Mutating a nanobody against ClpS, round by round

The target is ClpS, the ATP-dependent Clp protease adapter protein, from the Rhizobium/Agrobacterium group.

Target sequence: MSENDTTIKPKTKTRPKLARPKLYKVILLNDDYTPREFVILVLKAVFHMSEETGYRMMMTAHKLGVCVVVVCARDIAETKAKEATDLGKQAGFPLMFTTEPEE

Starting nanobody, numbered sequentially along the chain: QVQLVESGGGLVQAGGSLRLSCAASGSIADSAIRGWYRQAPGKQRELVAAIIKDGSTFYADSVKGRFTLSRDNAKNTVYLQMNSLKPEDTAVYYCNVMGKRDYWGQGTQVTVSS

The two are predicted to dock like this:
């Protein structure tokens, strides 16, 4: 006598994985007028970098024209870029941080 | 909200020294930059010196080697030690906290006579 075991599996719980928020780069643009020490100060204050990391980021922008300093959620990226750019403006320097989507 | 009170300005002979103090009331964000600006008559306000929480500083070229910015976290106060003062240092000096919101002191006059 065979066992009629019809196991009805629950339908696969197909939940879409949570979509990751679209990430944005914050980009430091090189300029020839903002003092290097001030750039590093802003990177440390706004982006919480060490002195050593801030120097490397500043030098990357100097050598390549741009440096991606962080990748994060859009709101945070735009807020940080504006904060950092405004510090330069208030100090009388043309310091510029921009944002763009990652990928 | 933050209020800033400057003190220590005055009249001094060239070559002399002054120490400016800026006491802050209220909470200052960790990412804030504290500093001193100055404005001479007929000139634009310029950044003189800035300091962040970890003690790192920036100085304008015109004051490097003569001015020293320091902070006392317990008193929530920054100090600008100004040595070897020159007549061109004559200005109203403003302390400032820069960050999410900007806060400014009322200014203190520094006058350097020949």
């Amino acid at each position: 006598m065979s066992e009629n075991d019809t196991t009805i599996k629950p339908k696969t719980k197909t939940r879409p994985k949570l979509a990751r928020p679209k990430l944005y780069k914050v980009i430091l643009l090189n300029d020839d007028y903002t003092p290097r020490e001030f750039v590093i100060l802003v990177l440390k204050a706004v982006f919480h970098m060490s002195e050593e990391t801030g120097y490397r980021m500043m030098m990357t922008a100097h050598k390549l024209g741009v440096c991606v300093v962080v990748v994060c959620a859009r709101d945070i990226a735009e807020t940080k870029a504006k904060e950092a750019t405004d510090l330069g403006k208030q100090a009388g320097f043309p310091l510029m941080f921009t944002t763009e989507p990652e990928e | 909200q933050v209020q800033l009170v400057e003190s220590g300005g005055g009249l001094v002979q060239a070559g002399g020294s002054l120490r400016l103090s800026c006491a802050a009331s209220g909470s200052i964000a960790d990412s804030a930059i504290r500093g001193w600006y100055r404005q001479a008559p007929g000139k634009q306000r310029e950044l003189v010196a800035a300091i962040i929480k970890d003690g790192s500083t920036f100085y304008a070229d015109s004051v490097k080697g003569r001015f020293t910015l320091s902070r006392d976290n317990a008193k929530n106060t920054v100090y600008l030690q100004m040595n070897s003062l020159k007549p061109e240092d004559t200005a109203v000096y403003y302390c400032n906290v820069m960050g999410k919101r900007d806060y400014w002191g009322q200014g203190t006059q520094v006058t350097v006579s020949s």

Every structure here is a computed model, and every verdict on binding comes from a predicted score for the interface, not from an experiment.

The first round takes the starting design as the incumbent and makes one mutation, K to L at position 53, in CDR2. In the incumbent, K53 has no steady contact with the target. Modelled in complex with the target, the variant is seemingly no different as a binder, so the incumbent stays. L53 finds no steady contact either, though N96 of the binder gains a hydrogen bond to target Q90. Swapping a charged side chain for a greasy one probably matters little here because neither reaches the target.

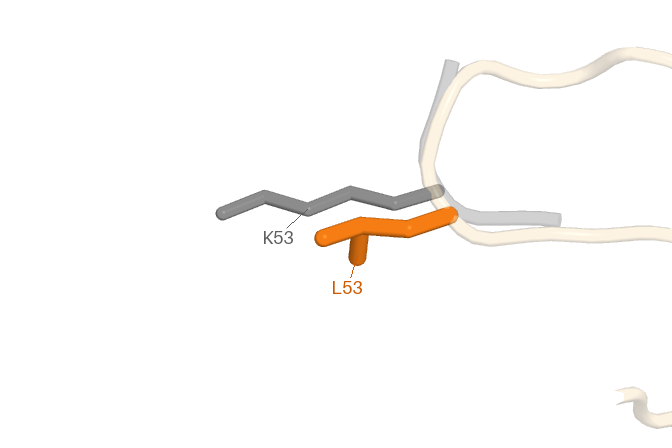
The K to L mutation at position 53, with the old side chain in gray and the new one in orange; no target residue, which would be blue, is close enough to be drawn. Each close-up shows one of several predicted models, with close polar atoms joined by dashes; only those that persist from model to model count as bonds in the text.

Round two tries A to F at position 50, at the edge of CDR2. A50 is small and only grazes target L41. For binding to the target, the mutation is predicted to be very harmful, and the incumbent stays. The model gives no reliable placement for the variant, so there are no new contacts to read. A likely reason is size: a large aromatic ring may not fit where a methyl group sat.

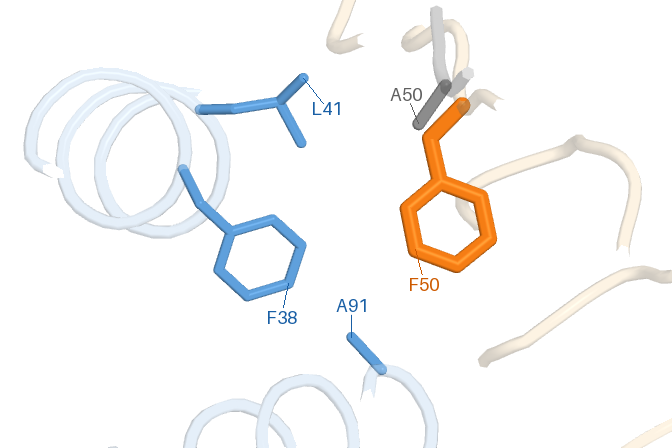
The A to F mutation at position 50, near target residues F38, L41 and A91.

Round three moves to CDR1, with I to T at position 33. In the incumbent, I33 rests against target L41, A45 and L87, a nonpolar patch. With T33, the binder likely ranks far below the incumbent, which is kept. Again the variant has no dependable pose. T is smaller and more polar than I, so it probably offers this greasy patch too little.

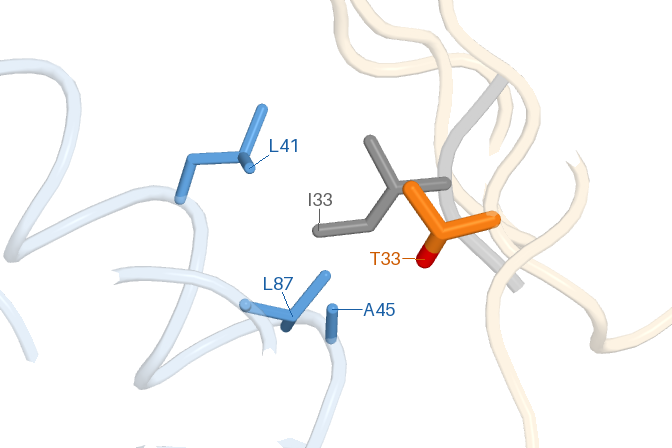
The I to T mutation at position 33, near target residues L41, A45 and L87.

Round four makes two mutations in CDR2: S to R at position 56 and F to L at position 58. S56 hydrogen-bonds to target K44, while F58 sits among target P35, E37, F38 and F93. The double variant is predicted to associate with the target much less readily than the incumbent, which stays. No trustworthy pose comes out. R56 would bring a positive charge towards the positive K44, and L58 gives up an aromatic ring; either could be at fault, and this round cannot separate them.

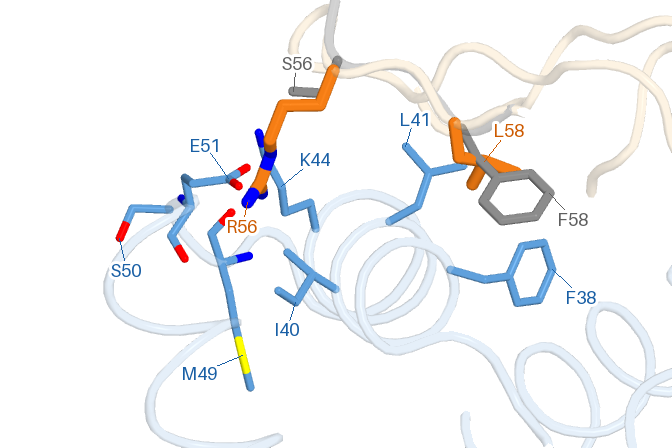
The S to R mutation at position 56 and the F to L mutation at position 58, laid onto the earlier design's pose, near target residues including F38, L41 and K44.

Round five changes two neighbors in CDR1: S to I at position 31 and A to S at position 32. S31 makes only slight contact with target A45, and A32 has no steady contact. The predicted effect on binding is favorable, and the double variant becomes the new incumbent. S32 now hydrogen-bonds to target E83, while I31 touches nothing steadily. Elsewhere, Y37 and N96 of the binder gain hydrogen bonds to target Q90, M98 reaches target D86, and I33 loses L41. The added polar contacts may explain the gain, but the two mutations were never tested apart.

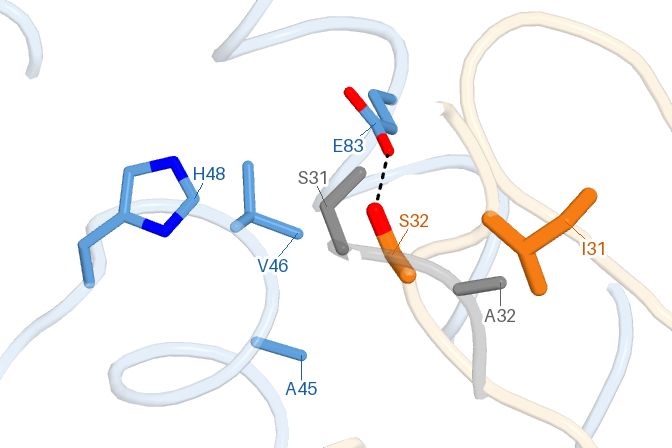
The S to I mutation at position 31 and the A to S mutation at position 32, near target residues A45, V46, H48 and E83.

Round six returns to CDR2 with D to E at position 54 and F to D at position 58. D54 forms a salt bridge with target K44, and F58 still fills its place among P35, E37, F38 and F93. Modelled with the target, this variant is seemingly a far weaker binder, and the incumbent stays. Its pose is too uncertain to interpret. One plausible cause is D58, which would put a negative charge beside the target's own E37, though the change at 54 may contribute.

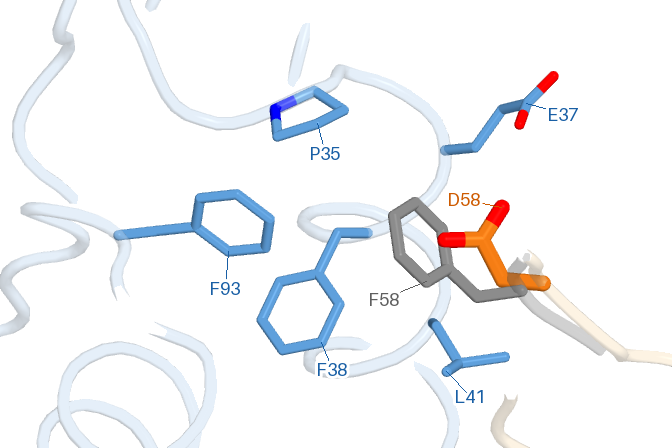
The F to D mutation at position 58, laid onto the earlier design's pose, near target residues P35, E37, F38, L41 and F93.

Round seven tests T to N at position 57, whose side chain has only a light contact with target L41. For binding, this mutation is predicted to be strongly harmful, so the incumbent is retained. N57 keeps the same light contact. The losses are elsewhere: the hydrogen bonds from S32 to E83 and from Y37 to Q90, and the contact of I52 with A45. Why so modest a swap should cost so much is not clear from the contacts.

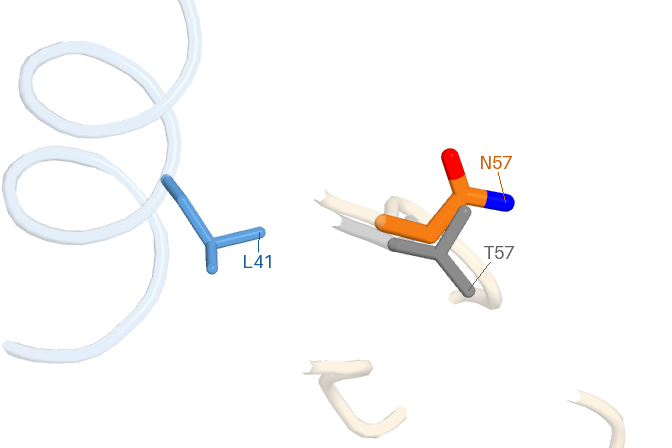
The T to N mutation at position 57, near target residue L41.

Round eight makes F to L at position 58 on its own. As before, F58 touches target P35, E37, F38 and F93. With L58, the binder likely ranks far below the incumbent, which stays. No confident set of contacts emerges. L is nonpolar like F, so greasiness alone seems not to be enough; the aromatic ring, or its size, probably matters. This also shows that, in the present incumbent, the change at 58 is damaging without any help from position 56.

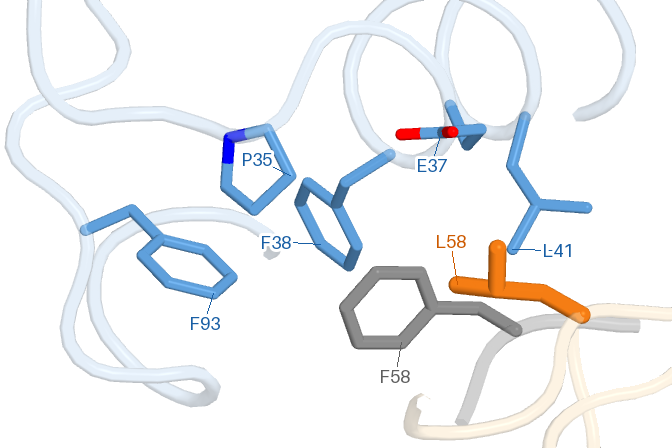
The F to L mutation at position 58, near target residues P35, E37, F38, L41 and F93.

Round nine trims a CDR2 side chain, I to V at position 52. I52 lies against target L41, K44 and A45. The variant is predicted to associate far less readily with the target than the incumbent, which is kept. V52 still meets L41 and A45 but loses K44, and M98 lets go of D86. V is one carbon shorter than I, so the likely explanation is lost contact area, though the size of the drop is surprising.

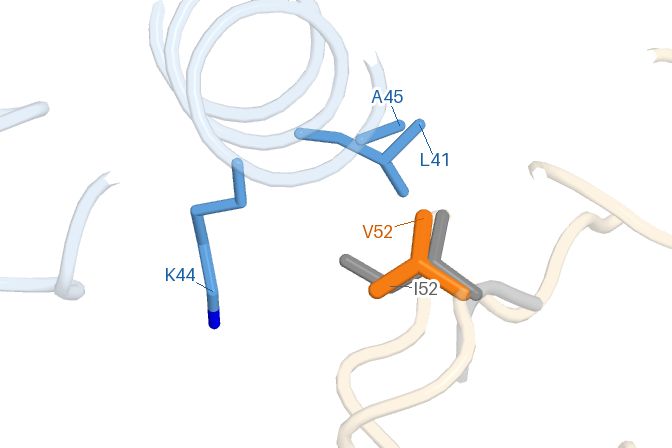
The I to V mutation at position 52, near target residues L41, K44 and A45.

Round ten pairs D to Q at position 54 with G to D at position 99, in CDR3. D54 holds its salt bridge with target K44; G99 lightly meets target E83. The predicted effect on binding is strongly unfavorable, and the incumbent stays. Q54 now hydrogen-bonds to the backbone of K44, D99 has no steady contact, and S32 loses its bond to E83. Q54 is uncharged and cannot keep the salt bridge, while D99 adds a negative charge near E83. Both are reasonable suspects.

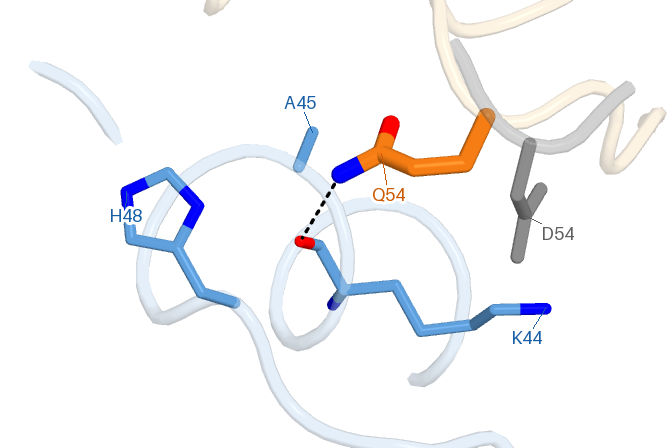
The D to Q mutation at position 54, near target residues K44, A45 and H48.

Round eleven goes further at position 52, from I to A. I52 touches the same three target residues, L41, K44 and A45. Modelled in complex, the variant is seemingly a much weaker binder, and the incumbent holds. A52 only grazes L41 and A45. Some contacts appear elsewhere, including I33 with L41 and S56 with K44, but S32 loses E83 and Y37 loses A91. As with V, a shorter side chain probably leaves this nonpolar contact underfilled.

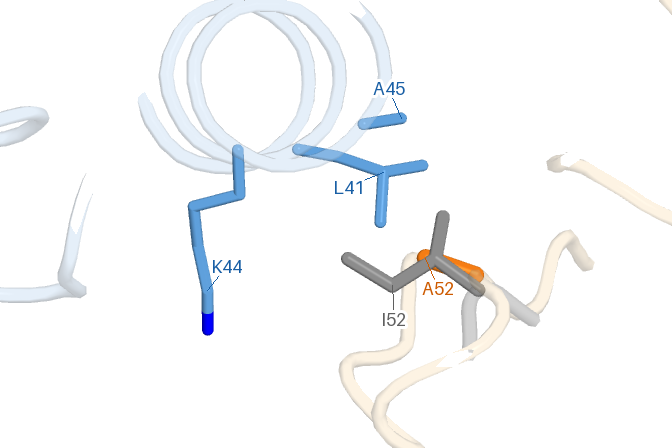
The I to A mutation at position 52, near target residues L41, K44 and A45.

Round twelve makes S to T at position 32, where S32 hydrogen-bonds to target E83. For binding to the target, the mutation is predicted to be beneficial, and the variant becomes the new incumbent. T32 keeps the bond to E83 and also touches A45. T has the same hydroxyl as S plus a methyl group, which likely supplies the extra nonpolar contact.

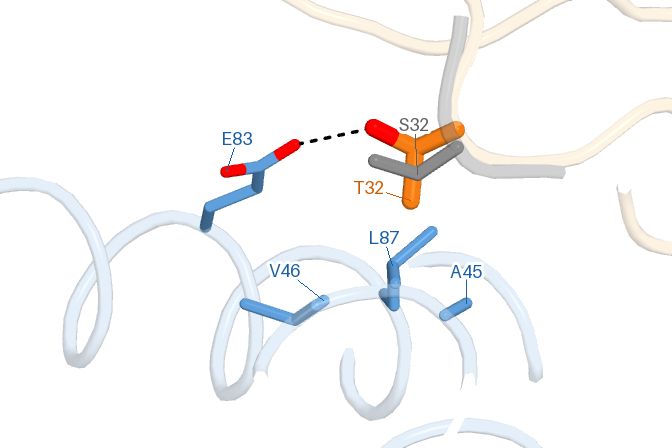
The S to T mutation at position 32, near target residues A45, V46, E83 and L87.

Round thirteen places two tyrosines in CDR2, S to Y at position 56 and F to Y at position 58. S56 hydrogen-bonds to target K44, and F58 contacts P35, E37, F38 and F93. With both tyrosines, the binder likely ranks far below the incumbent, which stays. The model cannot place the variant with confidence. Y56 is much bulkier than S, and Y58 adds a polar hydroxyl to a mostly nonpolar contact; the pair does not show which hurts.

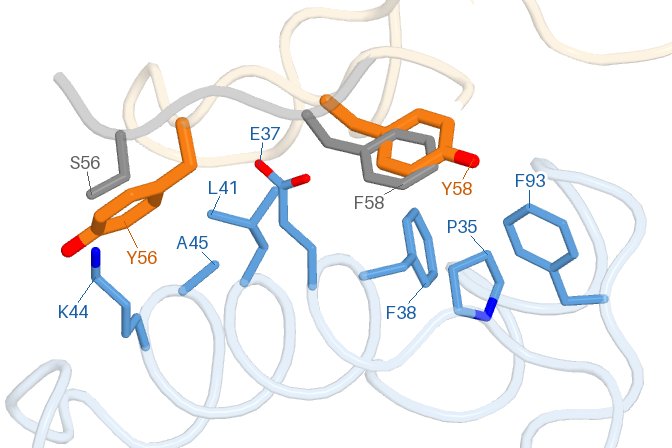
The S to Y mutation at position 56 and the F to Y mutation at position 58, near target residues including E37, F38, L41 and K44.

Round fourteen combines D to Q at position 54 with N to L at position 96, in CDR3. D54 has its salt bridge with target K44, and N96 hydrogen-bonds to target Q90. The variant is expected to associate with the target far less readily than the incumbent, which is retained. Q54 again bonds to the backbone of K44, L96 has no steady contact, and Y37 also loses its bond to Q90, although M98 now touches that residue. The loss of charge at 54 and of polarity at 96 both fit the drop.

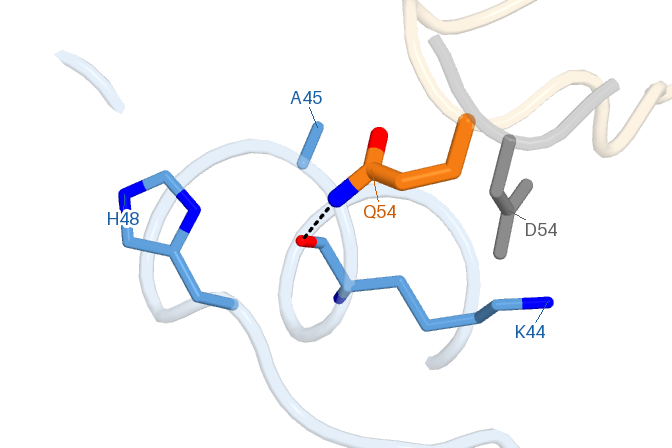
The D to Q mutation at position 54, near target residues K44, A45 and H48.

Round fifteen makes D to Q at position 102, in CDR3. D102 has only a slight contact with target Q90. The predicted effect on binding is favorable, so this variant becomes the new incumbent. Q102 rests against Q90 and hydrogen-bonds to its backbone. T32 trades A45 and E83 for L87, I33 gains F38, and Y37 now bonds to the backbone of Q90. The longer, uncharged side chain probably suits this polar spot better.

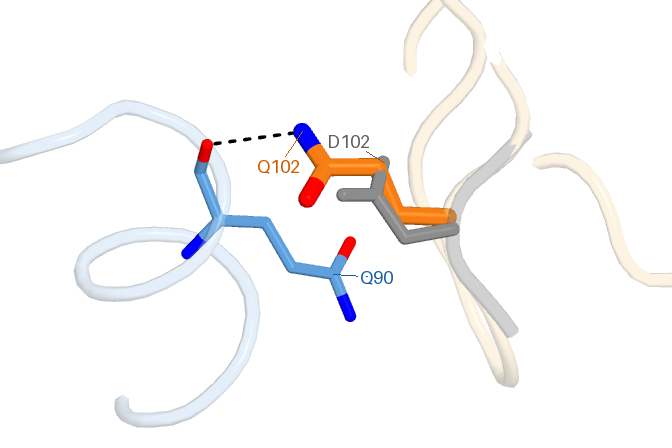
The D to Q mutation at position 102, with the old binder laid onto the new pose, near target residue Q90.

Round sixteen pairs T to D at position 32 with G to S at position 99. T32 touches target L87, and the backbone of G99 hydrogen-bonds to target Q90. Modelled with the target, the variant is seemingly a far weaker binder, and the incumbent stays. D32 only brushes A45, S99 only brushes E83, and Q102 loses its bond to the Q90 backbone. A charged D is a poor partner for nonpolar L87, but the change at 99 may share the blame.

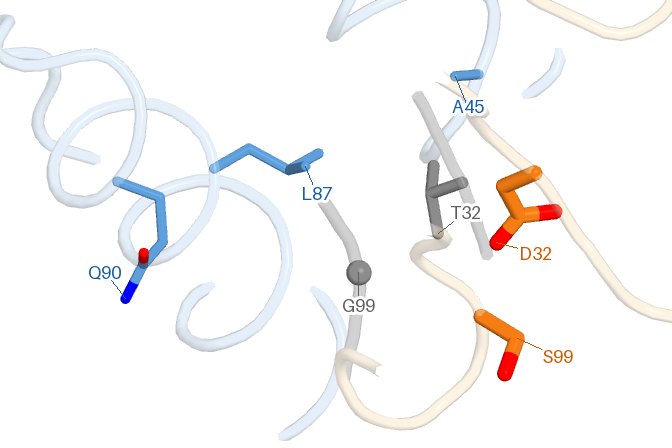
The T to D mutation at position 32 and the G to S mutation at position 99, near target residues A45, L87 and Q90.

Round seventeen makes F to H at position 58, where F58 contacts target P35, E37 and F38. For binding, the mutation is predicted to be very harmful, and the incumbent stays. The pose shifts. H58 hydrogen-bonds to E37 and K44 and touches I40 and L41, but I33 and L47 lose F38, and Y37 loses the Q90 backbone. H keeps a ring but is more polar than F, so new polar contacts apparently do not make up for the old nonpolar ones.

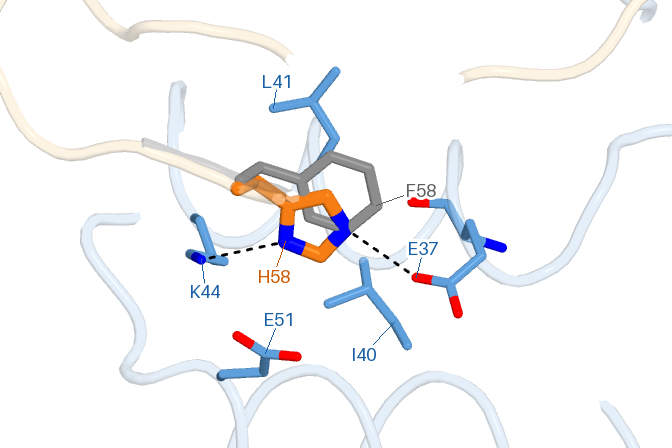
The F to H mutation at position 58, with the old binder laid onto the new pose, near target residues E37, I40, L41, K44 and E51.

The best design overall is the one from round fifteen, carrying I31, T32 and Q102. It is predicted to bind far better than the starting nanobody.

Final sequence: QVQLVESGGGLVQAGGSLRLSCAASGSIADITIRGWYRQAPGKQRELVAAIIKDGSTFYADSVKGRFTLSRDNAKNTVYLQMNSLKPEDTAVYYCNVMGKRQYWGQGTQVTVSS

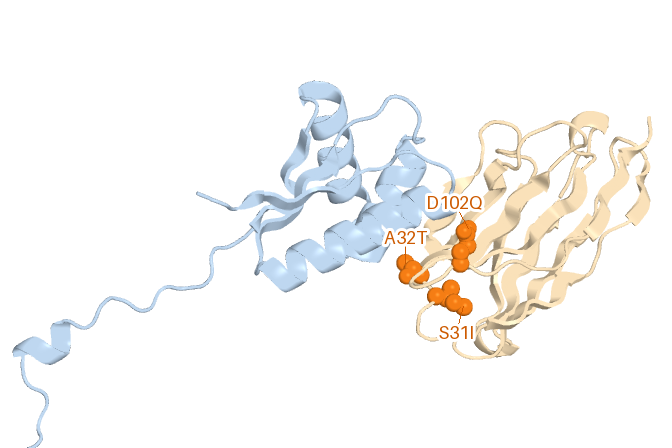
The whole final complex, with the target in pale blue, the binder in pale orange, and the side chains that differ from the start shown as orange spheres.

What does this target want from a binder? The predictions favor a nonpolar core with polar contacts around it. Position 58 needs F, set against target P35, E37 and F38: L and H each fail alone, and D and Y fail in pairs. Position 52 needs the full length of I against L41, K44 and A45, since even V falls short. Position 33 favors a greasy I over T, and position 50 should stay small.

Around that core, charge and polarity matter. D54 pairs with K44, and every variant that replaces it does far worse, though always alongside a second mutation. S56 also bonds to K44; R and Y there were tried only together with changes at 58, so their own cost is unknown. At position 32, a small hydroxyl side chain looks suitable, T more so than S, while D looks risky. Q at position 102 suits target Q90, and G99 is best left alone, with the caution that its replacements were never tested singly. T57 is also best kept, for reasons the contacts do not reveal, while position 53 seems tolerant. L47, near F38 and F93, and K64, in a salt bridge with E37, also belong to the modelled interface, but neither was mutated.